# An antibody Fv against a Marinobacter GGDEF domain

The surface this Fv covers on a GGDEF domain-containing protein from Marinobacter is made of two helices, an arginine-bearing loop and an exposed strand. It offers a hydrophobic patch bordered by charges of both signs. Every structure and binding outcome here is computed, and none has been measured.

Target: MSVIAIDFDHFKAVNDTHGHNVGDPVLVEVASVFRQFSRDRDLVARFGGEEFVILLPGADLAEAFGCAERIRNAVEAMIIDGGDGLAVQVTVSVGVAEVNPLLESVEGAVKRADRSLYEAKAGGRNRVCGYDVPAGKALPT

Starting Fv: VH: QVQLKESGPGLVAPSQSLSITCTVSGFSLSDNAVNWIRQPPGKGLEWLGMILGFRVRIYNSALKSRLSITKDNSKSQVFLKMNSLQTDDTARYYCARSGVDRDSDLAFDYWGQGTLVTVSA VL: DIQMTQTTSSLSASLGDRVTISCRASHDVRGYLNWYQQKPDGTLKLLIYYADELESGVPSRFSGSGSGTDYSLTISNLEQEDVATYFCQQTGKYPWTFGGGTKLEIK

Structure prediction before any mutation:
Amino acid sequence: MSVIAIDFDHFKAVNDTHGHNVGDPVLVEVASVFRQFSRDRDLVARFGGEEFVILLPGADLAEAFGCAERIRNAVEAMIIDGGDGLAVQVTVSVGVAEVNPLLESVEGAVKRADRSLYEAKAGGRNRVCGYDVPAGKALPT
Amino acid sequence: QVQLKESGPGLVAPSQSLSITCTVSGFSLSDNAVNWIRQPPGKGLEWLGMILGFRVRIYNSALKSRLSITKDNSKSQVFLKMNSLQTDDTARYYCARSGVDRDSDLAFDYWGQGTLVTVSA
Amino acid sequence: DIQMTQTTSSLSASLGDRVTISCRASHDVRGYLNWYQQKPDGTLKLLIYYADELESGVPSRFSGSGSGTDYSLTISNLEQEDVATYFCQQTGKYPWTFGGGTKLEIK
Repeated sequence: MSVIAIDFDHFKAVNDTHGHNVGDPVLVEVASVFRQFSRDRDLVARFGGEEFVILLPGADLAEAFGCAERIRNAVEAMIIDGGDGLAVQVTVSVGVAEVNPLLESVEGAVKRADRSLYEAKAGGRNRVCGYDVPAGKALPT
Repeated sequence: QVQLKESGPGLVAPSQSLSITCTVSGFSLSDNAVNWIRQPPGKGLEWLGMILGFRVRIYNSALKSRLSITKDNSKSQVFLKMNSLQTDDTARYYCARSGVDRDSDLAFDYWGQGTLVTVSA
Repeated sequence: DIQMTQTTSSLSASLGDRVTISCRASHDVRGYLNWYQQKPDGTLKLLIYYADELESGVPSRFSGSGSGTDYSLTISNLEQEDVATYFCQQTGKYPWTFGGGTKLEIK
């Protein structure tokens, strides 16, 4: 099992600029996309404000990173209709962790994913932290 | 029975706009994404973009400035609009569904038959 | 963008043969790889999703394999109805991209 922790980048600015009548539907629409990039066996939960957690039963850390990066890329690519021709774009920062079921609860792994989420925000946002991608697997485009 | 069907103009002059309608049945546009794909004659497939949820669009960045994807849930229709057509926009245009079953991993499980659009002076 | 390469653009085989069609991604797509069949009339069907999952109603002679950047579609016991062009597609990173296609013909 693995855990993905997600937080919206600069979402307060969306609310400050456009008001909650725009920000709240944007949050709901983007959150619904988390479910579309998840499998039926995955659990998507909101942990307050703009923070979400996804539980990935049976996934190792590499699989969780792949899912998280797919979600981050989709959110970055979205254009969300805010009404009256307003186009809203947002990004997310993401942390991942693999649960060790012999040593910790799901809550412990959520805390480790949350630490990695903090690293993603500190590193410049709009990124996934908690897994090092092996250097020899990516090819230039 | 899931079905998608494209309806388009057939022939369009250069610099004009293209409008294609995808009419769907057997599934809800609220719960599913619809994609647009094109294929120039004798060539491969190019993904143009998608619409999902009530308000979310994702466009191929190469075409983003010319594309608009909208829908009308009450009519079960998705609309593709493309501006500033050129002859290399000649292609068969398809709509395709993804996302009814999250286990299908957003693959395009049902396709329309496609509609040929020719851009010619 | 992730470039998808199908190095074989056309191949011929005999009925009953086993054929393998290759697809390579420029970057790791982590198994987010689908296969489609396009019949000569232009109709498209999903065969395989998530690298190796067989779509409902697709004959079991079709199978997918691979990981990372290297993927394959295998057709065992080739039948006349398998005359088509086969496309791979990645959905790991936007924009979604397709391979150039592999046209399969019967000798």

Numbering is sequential along each chain. Binder residues are marked VH or VL, and unmarked residues belong to the target. Each mutant is made from, and compared with, the best design so far, which we call the parent.

## VL Thr91→Trp

VL Thr91, in CDR-L3, hydrogen-bonds to Arg70 through both backbone and side chain. In the Trp mutant, predicted recognition of the target is far poorer than in the parent. No reliable pose emerges. The indole probably crowds a site suited to a small hydroxyl.

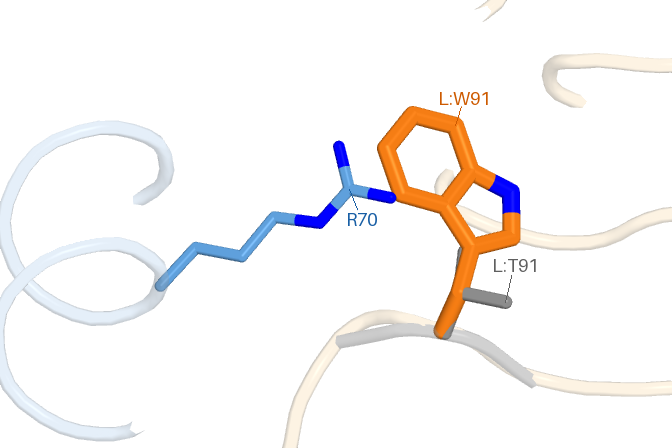
VL Thr91→Trp beside Arg70, overlaid on the parent's pose, with the old side chain gray, the new one orange and target residues blue. Here and below, any dashes link polar atoms that lie close in one sampled model; a bond that most other predictions lack is treated as absent in the text.

## VH Leu52→Thr

VH Leu52, in CDR-H2, rests against Val33. Swap in Thr and the Fv ends up a much weaker predicted binder. The model cannot place it confidently; a shorter, more polar side chain presumably covers the valine poorly.

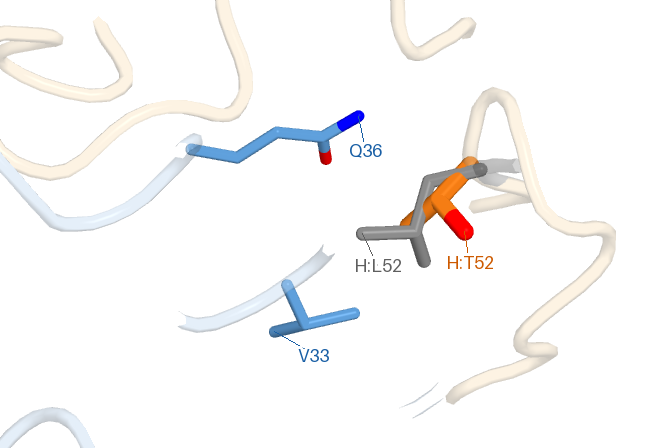
VH Leu52→Thr on the parent's pose, with Val33 and Gln36.

## VH Arg102→Tyr

VH Arg102, in CDR-H3, lies along Arg35, Ser38 and Arg39 and forms a salt bridge with Asp40, though its charge sits close to Arg35's. For the Tyr mutant, the interface is predicted to bind far worse. The pose is uncertain, but losing the salt bridge is a plausible cause.

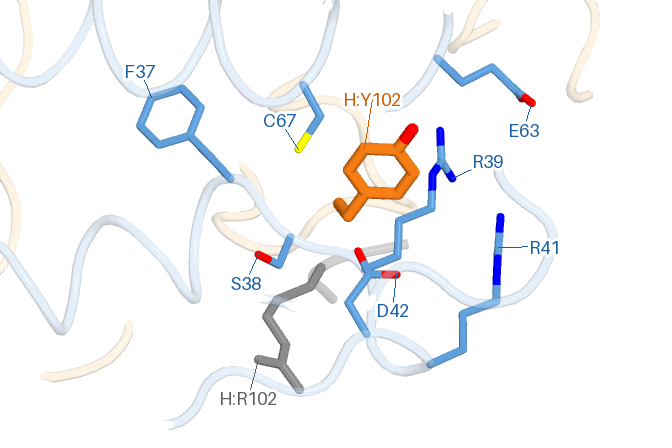
VH Arg102→Tyr on the parent's pose, with Phe37, Ser38 and Arg39.

## VH Leu106→Phe

VH Leu106 packs against Phe37. The binder bearing Phe here underperforms the parent in the prediction. The ring still meets Phe37, but the surrounding loop contacts shift: VH Asp103 gains a salt bridge to Arg39, while VH Asp105 loses its backbone hydrogen bond to Arg70. The extra bulk may unsettle CDR-H3.

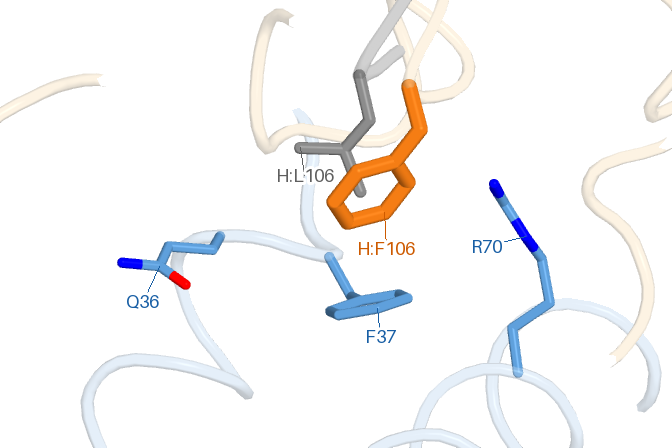
VH Leu106→Phe with Gln36, Phe37 and Arg70.

## VH Gly53→Leu

VH Gly53 only grazes Glu29 and Gln36. With Leu in its place, predicted recognition is far poorer, and no trustworthy pose is found. There may be no room for a side chain, or the turn may need glycine's backbone freedom.

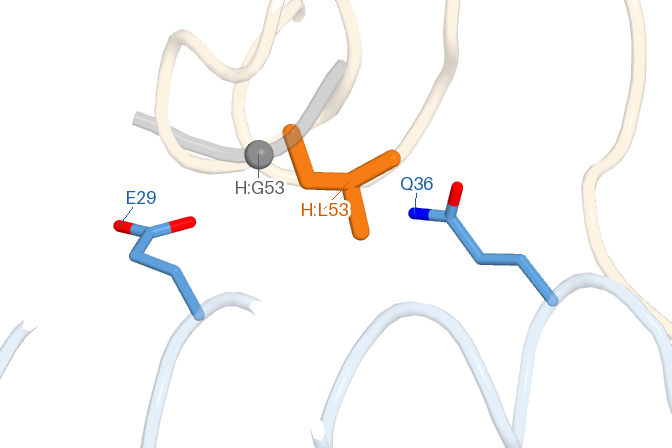
VH Gly53→Leu on the parent's pose, with Glu29 and Gln36.

## VH Arg55→Thr

VH Arg55 lies against Glu29 and Asp81, and hydrogen-bonds to the Asp81 backbone with both its main chain and its side chain. Put in Thr and we have a much weaker predicted binder, with no dependable pose. Threonine likely lacks the reach and charge this acidic corner calls for.

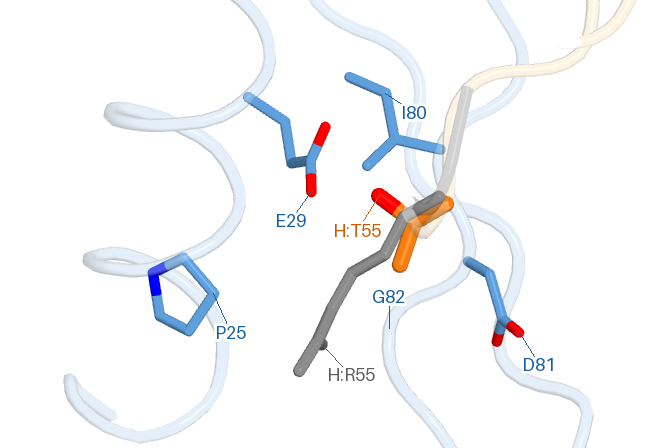
VH Arg55→Thr on the parent's pose, with Glu29 and Asp81.

## VH Phe54→Gln

VH Phe54 engages Glu29 through a backbone hydrogen bond. For the Gln mutant, the modelled interface binds better, and this becomes the parent. That bond persists, VH Arg55 adds its own backbone bond to Glu29, and VL Tyr32 meets Gly66. The glutamine side chain gains no contact, so the benefit may be indirect, perhaps a better-seated loop.

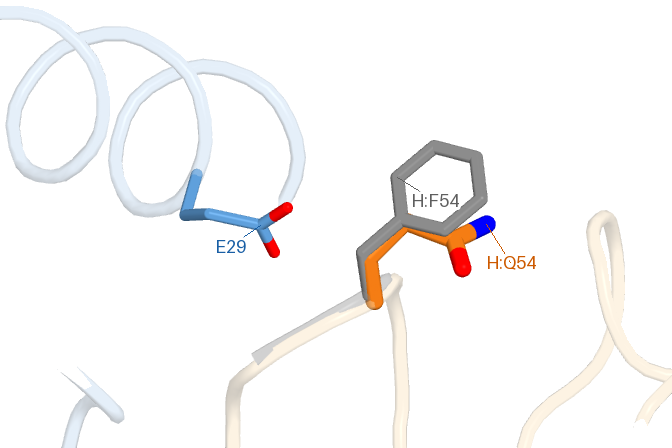
VH Phe54→Gln beside Glu29.

## VH Arg102→Tyr with VH Gln54

In this parent, VH Arg102 touches Arg35, Gln36, Ser38 and Arg39, bonds to the Arg35 backbone and pairs with Asp40. The binder bearing Tyr is predicted to fall far short of the parent. The ring settles against Phe37, Ser38 and Arg39, giving up both polar links, and VH Asp105 loses a salt bridge to Arg39. Aromatic packing seems a poor substitute for the guanidinium.

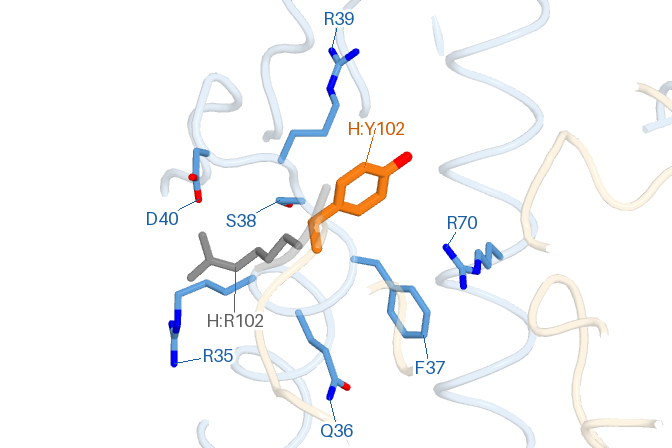
VH Arg102→Tyr with the target stretch from Arg35 to Asp40.

## VH Asp105→Ser

VH Asp105 forms salt bridges with Arg39 and Arg70, plus a backbone hydrogen bond to Arg70. In the Ser mutant, computed recognition is poorer than in the parent. Serine merely brushes Gln36 and Phe37, VL Thr91 loses its bonds to Arg70, and VL Arg30 leaves Phe65. In this background, the carboxylate may help hold Arg70 where VL can use it.

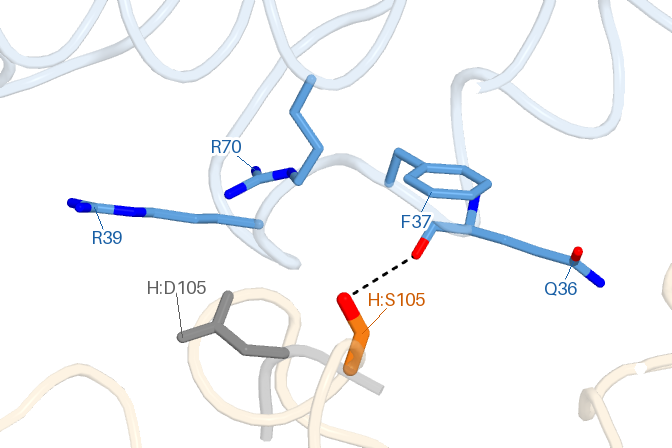
VH Asp105→Ser with Gln36, Phe37, Arg39 and Arg70.

## VH Val56→Ile

VH Val56 sits against Met78. Swap in Ile and the Fv ends up a stronger predicted binder, so the change is carried forward. Isoleucine keeps Met78 and also reaches Glu29 and Val30. One more carbon probably fills the space between helix and strand while preserving the β-branched shape.

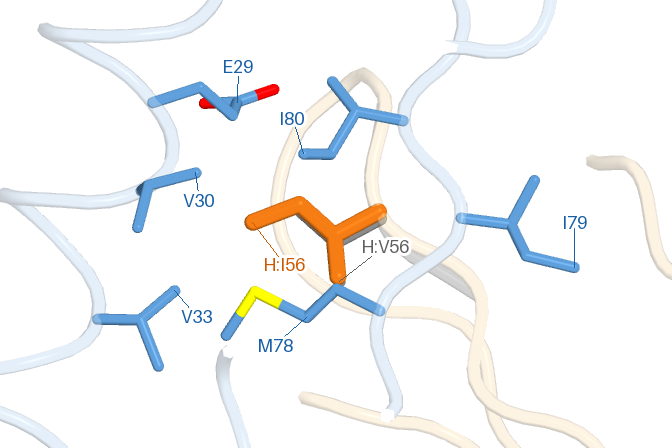
VH Val56→Ile with Glu29, Val30 and Met78.

## VH Asp103→Glu

VH Asp103 lies against Arg39, bonds to it through the main chain, and hydrogen-bonds to the Asp40 backbone despite their like charges. For the Glu mutant, the interface is expected to bind worse. Those contacts disappear, leaving only the unfavorable proximity to Asp40. The longer side chain likely overshoots the geometry that made an acid tolerable here.

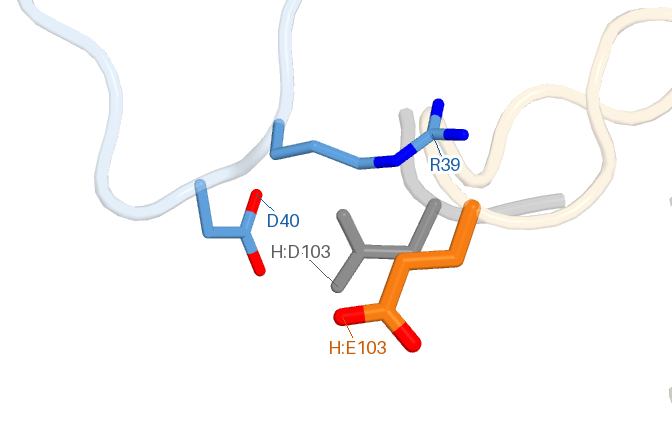
VH Asp103→Glu with Arg39 and Asp40.

## VL Lys93→Leu

VL Lys93 touches Asn73 and the C-terminal Pro140 and Thr141, hydrogen-bonding to the Thr141 backbone. The binder bearing Leu underperforms the parent in the model. Leucine keeps Asn73 and Pro140 but not Thr141, and VH Asp105 loses its backbone bond to Arg70. This spot may prefer a polar or charged side chain.

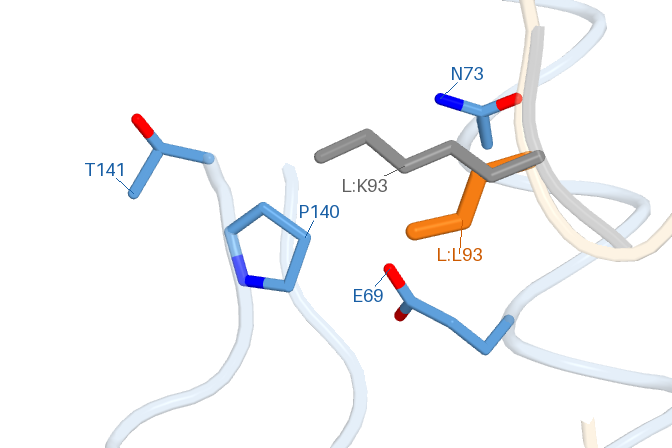
VL Lys93→Leu with Glu69, Asn73, Pro140 and Thr141.

## VL Lys93→Arg

The same lysine, spanning Asn73 and the target's tail, now becomes Arg. In this mutant, predicted recognition is about equal to the parent's, and Lys stays. Arginine touches only Asn73, and the VH Asp105 backbone bond is lost again. Those losses therefore hardly explain the leucine result; positive charge is the likelier difference.

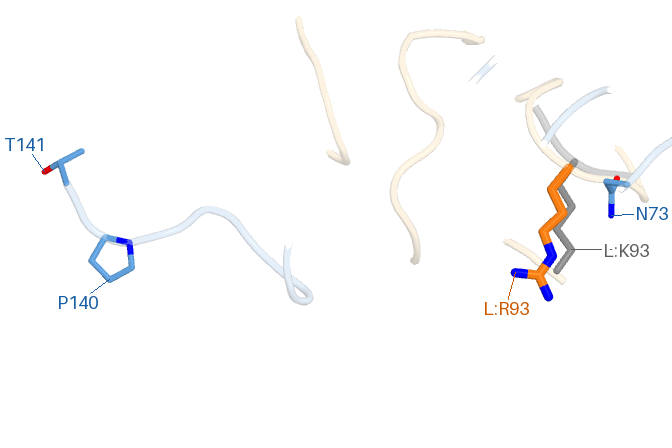
VL Lys93→Arg with Asn73, Pro140 and Thr141.

## VH Arg55→Asn

VH Arg55 holds its Asp81 contacts and, in this parent, a backbone bond to Glu29. Substitute Asn and predicted binding becomes much weaker. As with Thr, no convincing pose forms, which suggests that a short, neutral side chain is insufficient even when it can hydrogen-bond.

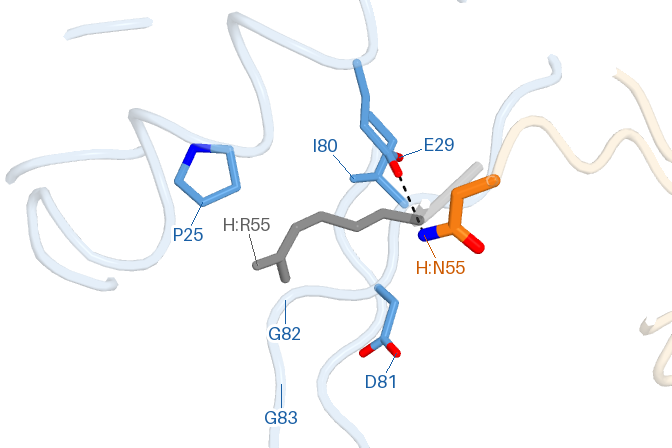
VH Arg55→Asn on the parent's pose, with Glu29 and Asp81.

## VH Arg55→Lys

Here the arginine between Glu29 and Asp81 gives way to Lys. The modelled interface binds about as well as before, and the parent is unchanged. Lysine retains the packing and both main-chain bonds, though the side-chain bond to Asp81 goes and VH Ile56 slips off Val30. Length and positive charge appear to matter more than the guanidinium itself.

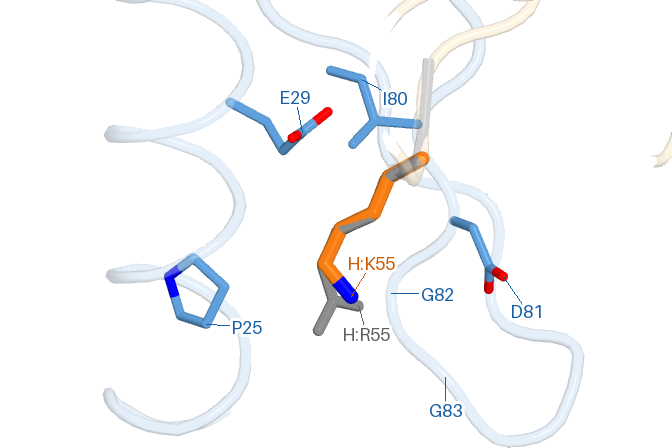
VH Arg55→Lys with Pro25, Glu29 and Asp81.

## VL Tyr94→Phe

VL Tyr94 covers Asn73, Ala74 and Ala77, with a backbone hydrogen bond to Asn73. The binder bearing Phe is predicted to outperform the parent and replaces it. The ring keeps both alanines and adds Phe37, the backbone bond survives, and VL Arg30 reaches Leu139. The hydroxyl had no bond to the target, so removing it probably suits this nonpolar patch.

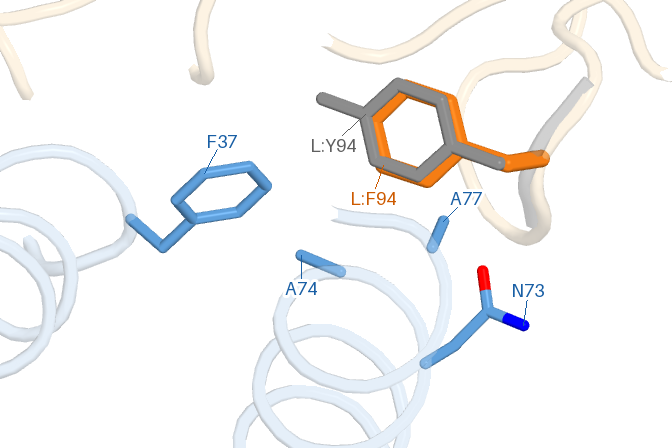
VL Tyr94→Phe with Phe37, Asn73, Ala74 and Ala77.

## VH Asp105→Ser with VH Ile56 and VL Phe94

VH Asp105 still bridges Arg39 and Arg70 and makes its backbone bond to the latter. In this Ser mutant, predicted recognition roughly matches the parent's, and Asp is retained. Serine scarcely reaches Arg70, but VH Ser104 takes up a backbone bond to it and meets Phe37 and Ser38, while VH Arg102 sheds some packing. VL Thr91 keeps its bonds this time, so the rearranged loop may compensate for the missing carboxylate.

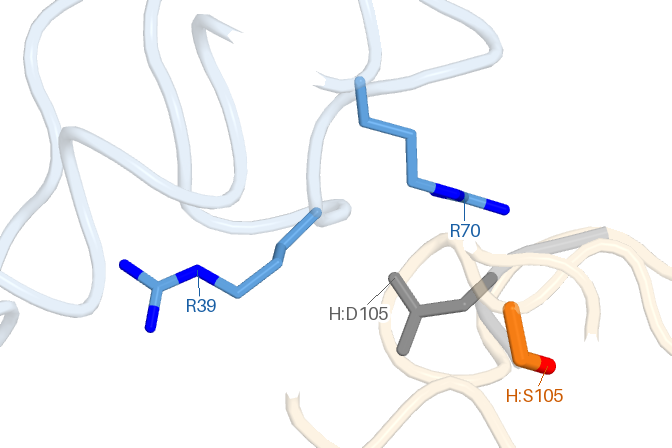
VH Asp105→Ser with Arg39 and Arg70.

## What the target wants

The best design combines VH Phe54→Gln, VH Val56→Ile and VL Tyr94→Phe. It is predicted to bind far better than the starting Fv, with a confidently modelled interface.

Final Fv: VH: QVQLKESGPGLVAPSQSLSITCTVSGFSLSDNAVNWIRQPPGKGLEWLGMILGQRIRIYNSALKSRLSITKDNSKSQVFLKMNSLQTDDTARYYCARSGVDRDSDLAFDYWGQGTLVTVSA VL: DIQMTQTTSSLSASLGDRVTISCRASHDVRGYLNWYQQKPDGTLKLLIYYADELESGVPSRFSGSGSGTDYSLTISNLEQEDVATYFCQQTGKFPWTFGGGTKLEIK

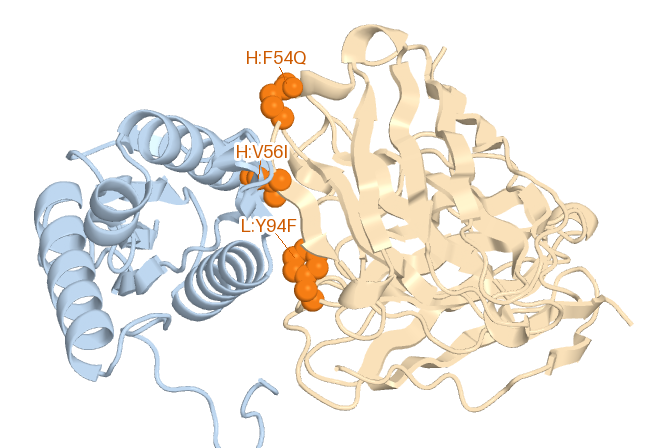
The final complex, with the target pale blue, the binder pale orange and side chains that differ from the start as orange spheres.

The predictions favor closely fitted hydrophobic side chains in the center: VH Leu52 on Val33, VH Ile56 on Met78, VH Leu106 on Phe37, and VL Phe94 over Phe37, Ala74 and Ala77. Beside them, CDR-H2 pairs its backbone with Ile79 and Asp81, and does best with VH Gly53, VH Gln54 and a long cation, Arg or Lys, at VH 55.

Around the charged rim, they favor VH Arg102 for Asp40, the short VH Asp103 against the loop backbone, VL Thr91 for Arg70 and a basic residue at VL 93. VH Asp105 complements Arg39 and Arg70, though its value depends on the background. They disfavor added bulk at VH 53, VH 106 and VL 91, a small polar residue at VH 52, lengthening the acid at VH 103, and neutral replacements for the cations at VH 55, VH 102 and VL 93.